# A minibinder against a bacterial gamma-D-glutamyl-meso-diaminopimelate amidase

The binder covers a largely hydrophobic surface of this bacterial amidase, made up of an exposed strand edge, the helices flanking it and the loop at the amino terminus.

Target sequence: MDLNRNFPAANWKEGETVYRWNSAAEERDVVLLTGDKPGSEPETQALCQLIHRIQPAWVVSFHDPLACIEDPRHSELGEWLAQAFELPLVTSVGYETPGSFGSWCADLNLHCITAEFPPISSDEAQRKISLCDGKLAALAS

The starting design has 63 residues, with three strands and a helix. Its first strand pairs with the target's strand through backbone hydrogen bonds, and its helix lies against a target helix.

Starting sequence: GVEYYLFLRHVYDPRRGRPVIRIIALVEIERDENGDPVEVRRYEDENRDAADAINEILREKLR

Structure prediction before any mutation:
Amino acid sequence: MDLNRNFPAANWKEGETVYRWNSAAEERDVVLLTGDKPGSEPETQALCQLIHRIQPAWVVSFHDPLACIEDPRHSELGEWLAQAFELPLVTSVGYETPGSFGSWCADLNLHCITAEFPPISSDEAQRKISLCDGKLAALAS
Amino acid sequence: GVEYYLFLRHVYDPRRGRPVIRIIALVEIERDENGDPVEVRRYEDENRDAADAINEILREKLR
Repeated sequence: MDLNRNFPAANWKEGETVYRWNSAAEERDVVLLTGDKPGSEPETQALCQLIHRIQPAWVVSFHDPLACIEDPRHSELGEWLAQAFELPLVTSVGYETPGSFGSWCADLNLHCITAEFPPISSDEAQRKISLCDGKLAALAS
Repeated sequence: GVEYYLFLRHVYDPRRGRPVIRIIALVEIERDENGDPVEVRRYEDENRDAADAINEILREKLR
């Protein structure tokens, strides 16, 4: 079961979905399970509750391994992230992700930027994220 | 008004054998007279399960 297929988005799909782990268009899709119900997992429930309660101006969600910045709005924030992380800026990753966090955010009209690193260590990813800290808040102004 | 910026990370948790969600940061911003952002509060604990972190944020911040 994959949490990024468990969000209660309108496109949530019971059973199986695909995950495209290789952005080079290699046909290596992996089958993921979506949970028993939309929002069945404690992590998705808690995050949905948090988002509804605080109503953030935007969210940046860090993933791997597609090596891109996905920003459906092609915003200045997305452009800055793409430059800062040296990754291409795209408006879509090019395949359906039923029940993803990004899909759920879109249903709410919440700006969600998905920053996909290449396959790097957790420590390297954390270092990259930390470099953006105060600058992201300033850019959102 | 008050603005919030939320940074999330999906990481593989080998103990659970699946990806988990971590809250890297939740940042509360107010704008001053000139429209410049001023950070008011920040939550950071990327070593905690997202459900536990969120429950703590909701207890402390939104009482």

All the structures and binding outcomes here are computed, not measured. Each variant is built on the working design, the best one up to that point.

## 1. Y4->V and I54->M

Binder Y4 rests on target I54 and P56 and pairs its backbone with A57, while the binder's own I54 meets target A46, L47 and L50. Together the mutations are predicted to weaken binding. The variant cannot be placed reliably. Valine may be too short to replace the ring, but the methionine could equally be responsible.

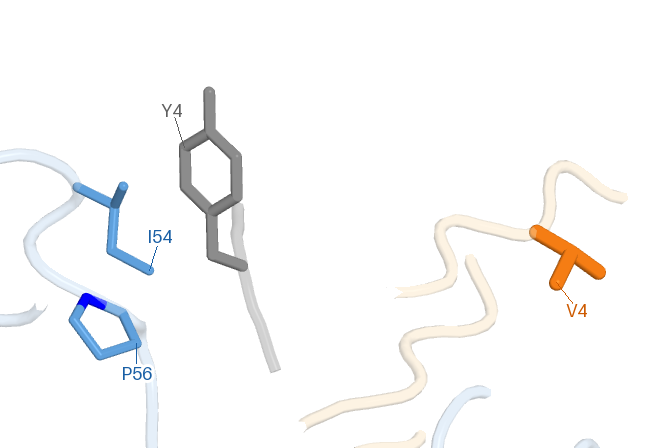
Y4->V laid onto the earlier pose beside target I54 and P56, with the old side chain gray, the new one orange and target residues blue. In every panel, a dashed line is a polar contact in that particular model; the description keeps to bonds found in a majority of the models.

## 2. L6->K and R31->N

Binder L6 sits in the paired strand against target L50 and V59, and binder R31 grazes target A140 and S141. Set against the working design, this variant is a far weaker predicted binder. No dependable pose emerges. Burying a lysine among hydrophobic residues is a plausible cause, though the two mutations cannot be separated.

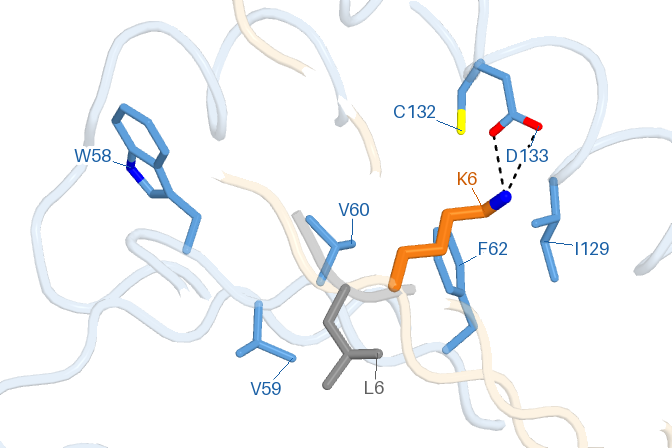
L6->K, shown with target W58, V59, V60, F62 and I129.

## 3. F7->Y

Binder F7 lies among target W58, V60, F62 and L136. Modelled in complex, the variant seems no different as a binder, so phenylalanine stays. Tyrosine keeps target W58 and L136 but leaves V60 and F62, while binder A51 picks up target P42. The site apparently tolerates the hydroxyl without benefiting from it.

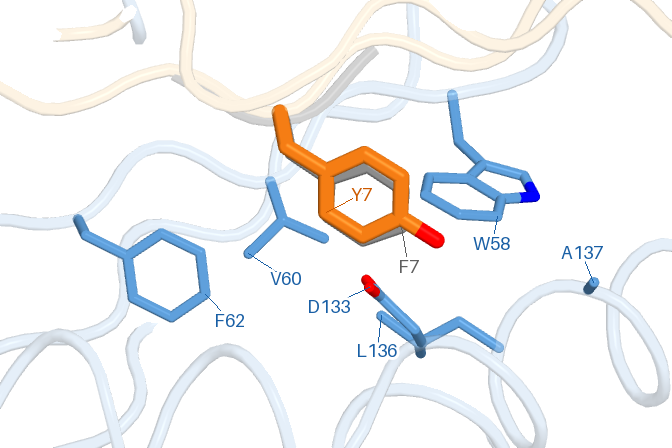
F7->Y among target W58, V60, F62 and L136.

## 4. Y5->H

Binder Y5 touches target W58 and A140. The mutation is predicted to improve binding and joins the working design. Histidine keeps the contact with target W58, binder E3 now meets target A57, and binder R9 hydrogen-bonds to the backbone of target S122. The smaller ring may let the whole strand settle more comfortably.

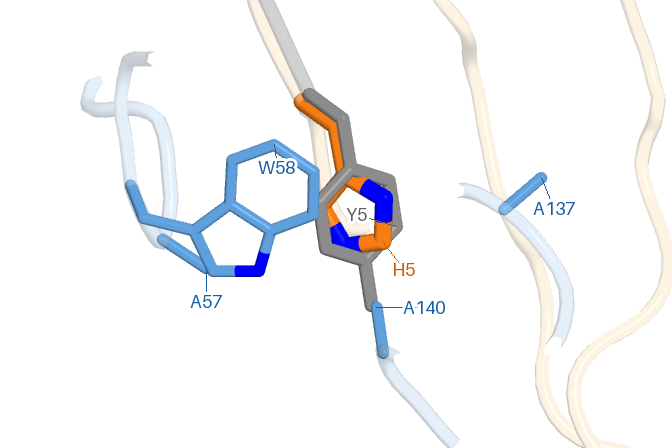
Y5->H beside target A57, W58, A137 and A140.

## 5. R9->Y

Binder R9 lies on target F62 and hydrogen-bonds to S122 and Q126. Compared with the working design, the variant is computed to be an equivalent binder, and arginine is retained. Tyrosine rests against target F62, A125 and Q126, so ring packing probably makes up for the lost hydrogen bonds.

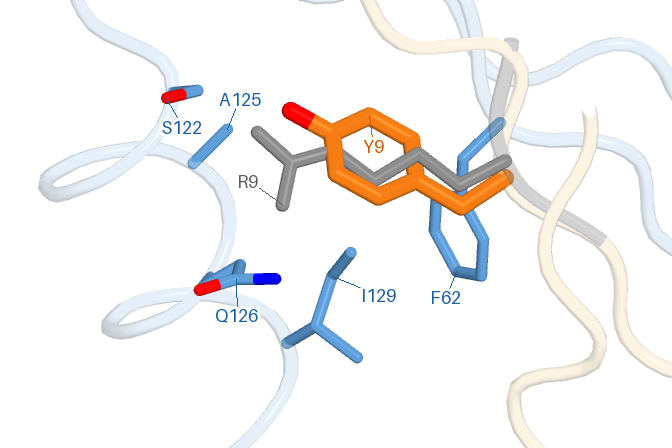
R9->Y with target F62, S122, A125 and Q126.

## 6. Y4->W and H10->S

Binder Y4 covers target I54 and P56. Further along the strand, binder H10 touches target N4 and H63, hydrogen-bonds to S61 and pairs with the backbone of F62. In the modelled complex, the variant appears to bind far more weakly. Its placement is uncertain. Tryptophan may crowd one end of the strand, or serine may leave a cavity at the other.

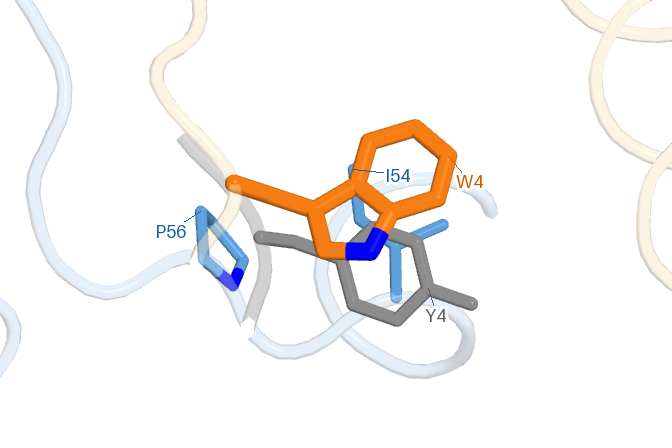
Y4->W with target I54 and P56.

## 7. R42->L and R63->E

Binder R42 forms a salt bridge with target D133, whereas the binder's terminal R63 has no lasting contact. These mutations greatly weaken predicted binding. The pose shifts, and neither new residue holds on to the target. Losing the salt bridge is the natural explanation, although the binder also becomes appreciably more negative.

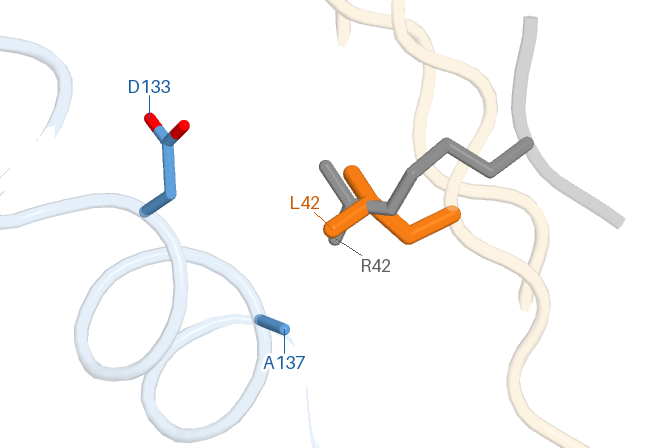
R42->L near target D133 and A137.

## 8. H5->Y and H10->L

Binder H5, returned here to tyrosine, rests on target W58, and binder H10 sits by target N4, S61 and H63. Relative to the working design, the variant is expected to be a weaker binder. It docks differently, with Y5 against target L47, S61 and F101, and L10 against target W58. Because the reversion undoes an earlier gain, leucine cannot take all the blame.

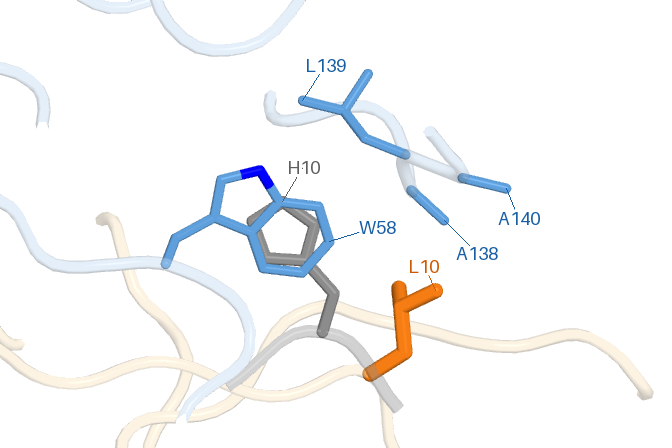
H10->L with the old binder laid onto the new pose, near target W58, A138, L139 and A140.

## 9. R31->Y

In the working design, R31 reaches from the second strand to hydrogen-bond with the backbone of target A140. Modelled with the target, the variant looks a far weaker binder. It adopts another pose, in which tyrosine only brushes target L3. This lone mutation suggests that the arginine helps orient the binder, perhaps by anchoring it near the end of the target's last helix.

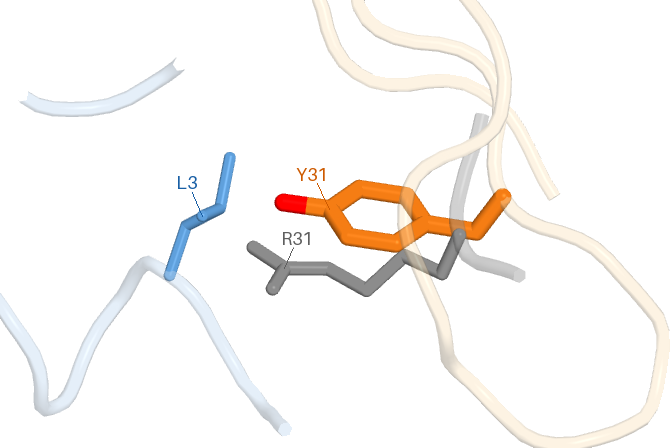
R31->Y with the old binder laid onto the new pose, near target L3.

## 10. H10->F and D49->P

Binder H10 contacts target N4, S61 and H63, while binder D49, in a loop, sits near the like charge of target E43. The pair is predicted to improve binding, and both are carried forward.

Phenylalanine gives up the hydrogen bond to target S61 but keeps the backbone pairing and adds target L3, F7 and F101. Proline only skims target E43. Binder I21 gains a backbone hydrogen bond to that glutamate, although binder R18 loses its salt bridge to it. Better filling of a hydrophobic pocket and relief of charge repulsion may both contribute.

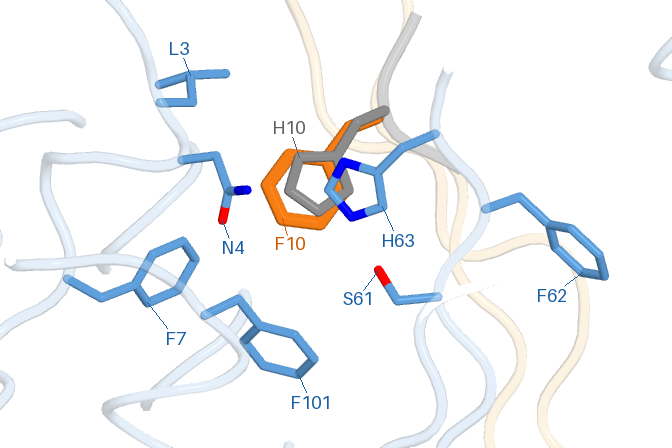
H10->F among target L3, N4, F7, H63 and F101.

## 11. L8->I and F10->P

Binder L8 nestles against target L47, V59 and F101, next to the pocket that binder F10 fills. Against the working design, this variant is computed to bind far more weakly. Isoleucine keeps its backbone bonds and trades target V59 for S61, but proline touches only target H63. Proline is the likelier culprit, since it has neither an aromatic ring nor an amide hydrogen, and its pairing with target F62 is gone.

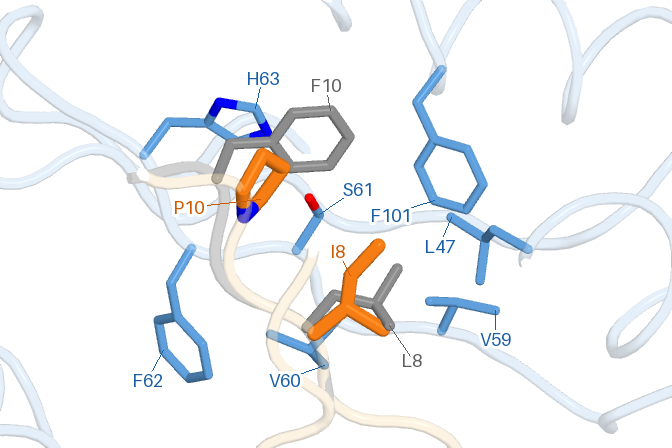
L8->I and F10->P with target L47, V59, F62, H63 and F101.

## 12. L8->M and I57->A

Binder L8 contacts target L47, V59 and F101, and I57 in the binder's helix just reaches target L50. The modelled complex points to a weaker binder. Methionine keeps leucine's partners and adds target S61, while alanine makes no stable contact. Elsewhere, binder L6, I21 and I23 lose interactions with target P56, E43 and L50, respectively. The longer methionine may displace its neighbours, or alanine may loosen the helix's packing.

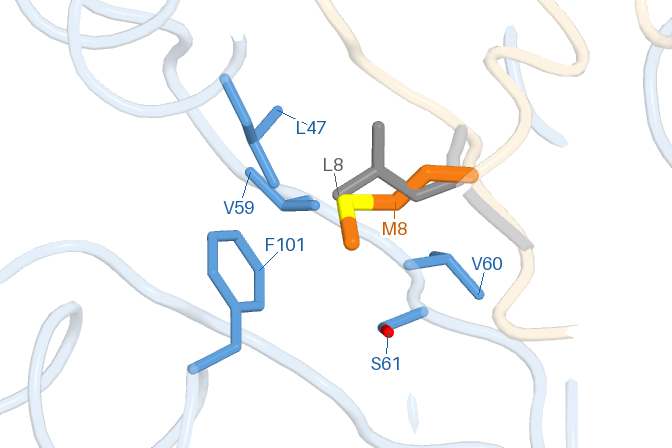
L8->M among target L47, V59, S61 and F101.

## 13. Y4->F and A51->S

Binder Y4 lies on target I54 and P56. Binder A51, early in the helix, touches target P42 and E43 and hydrogen-bonds to the latter through its backbone. The mutations are predicted to weaken binding sharply. With no trustworthy pose, contacts cannot explain why removing one hydroxyl and adding another costs so much.

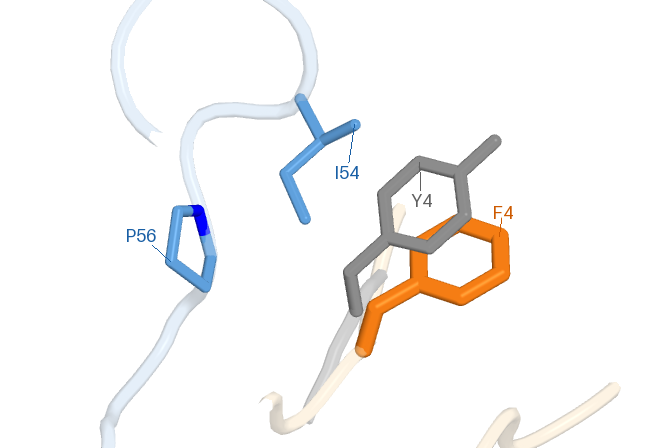
Y4->F laid onto the earlier pose beside target I54 and P56.

## 14. L8->W and I21->Q

Binder L8 and I21 share target L47, and the isoleucine also meets target L3, F7 and E43. Set beside the working design, the variant is a much weaker predicted binder. The pose changes: tryptophan takes the pocket that binder F10 occupied, and glutamine makes polar contacts with target D2, L3 and H63. The indole is probably too large for leucine's site, and glutamine may also suit the hydrophobic patch poorly.

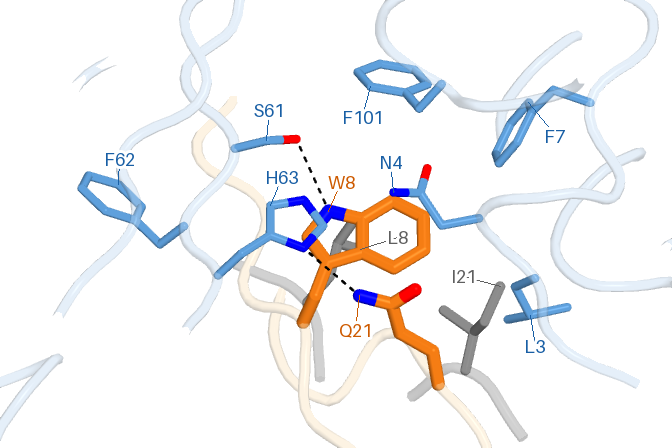
L8->W and I21->Q with the old binder laid onto the new pose, among target L3, N4, F7, H63 and F101.

## 15. Y12->F and L62->V

Binder Y12 has no persistent target contact, and binder L62, just past the helix, touches target I54. Modelled in complex, the variant is seemingly a stronger binder, and it becomes the working design. Valine meets both target R53 and I54, and the backbone of binder R63 gains a hydrogen bond to target R53. The shorter side chain may draw the tail closer. Binder F12 still makes no lasting contact, though it could help indirectly.

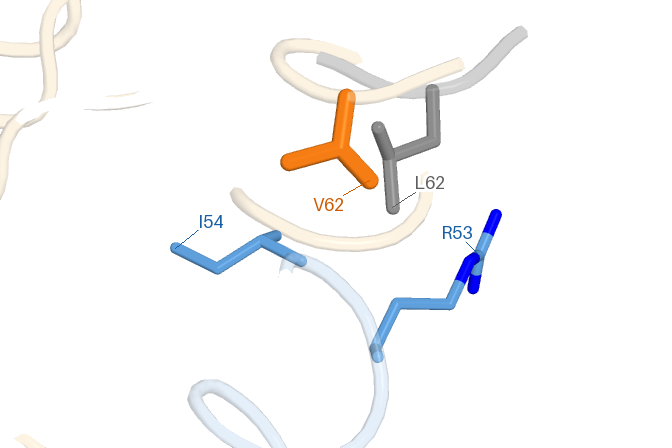
L62->V beside target R53 and I54.

## 16. F7->W

Binder F7 now contacts target W58, V60 and L136. The mutation has essentially no predicted effect on binding and is not kept. Tryptophan also reaches target F62 and L81, but binder R63 loses its hydrogen bond to target R53. As with tyrosine, the site seems to accept a larger aromatic without rewarding it.

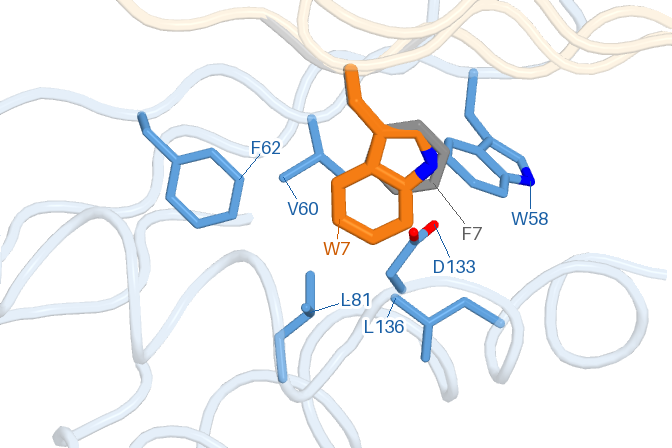
F7->W among target W58, V60, F62, L81 and L136.

## The final design and what the target wants

The best design is variant 15, which carries Y5->H, H10->F, Y12->F, D49->P and L62->V. It is predicted to bind far better than the start, with a confidently modelled interface.

Final sequence: GVEYHLFLRFVFDPRRGRPVIRIIALVEIERDENGDPVEVRRYEDENRPAADAINEILREKVR

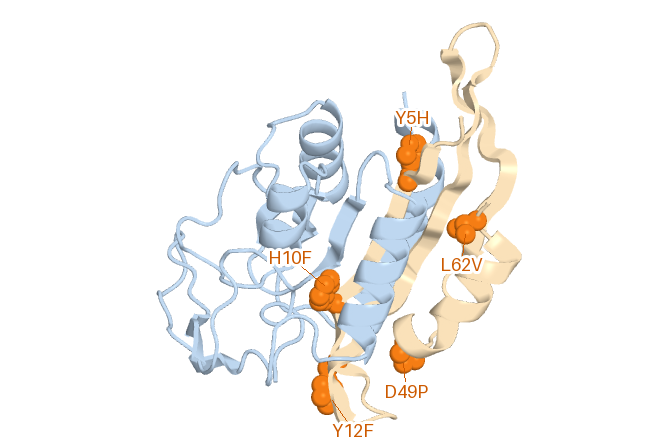
The final complex, with the target pale blue, the binder pale orange and side chains that differ from the start as orange spheres.

The predictions favor a binder strand paired with target A57 through F62. On one face, binder Y4, L6, L8 and F10 follow a hydrophobic track from target I54 to the pocket around L3, F7 and F101, with leucines in the middle and aromatic rings at the ends. On the other face, binder position 5 prefers histidine to tyrosine, position 7 accepts phenylalanine, tyrosine or tryptophan, and position 9 takes arginine or tyrosine.

Around that strand, they favor arginines at binder positions 31 and 42, facing target A140 and D133, and hydrophobic binder residues I21, I54, L58 and V62 along the target's helix. Near target E43, they favor backbone hydrogen-bond donors and possibly the absence of an acidic side chain.

They argue against a buried charge or a proline in the paired strand, a bulky residue at binder position 8, and replacing binder Y4 or either anchoring arginine. Of these cautions, only the one for binder R31 rests on a single mutation; the others are inferred from pairs.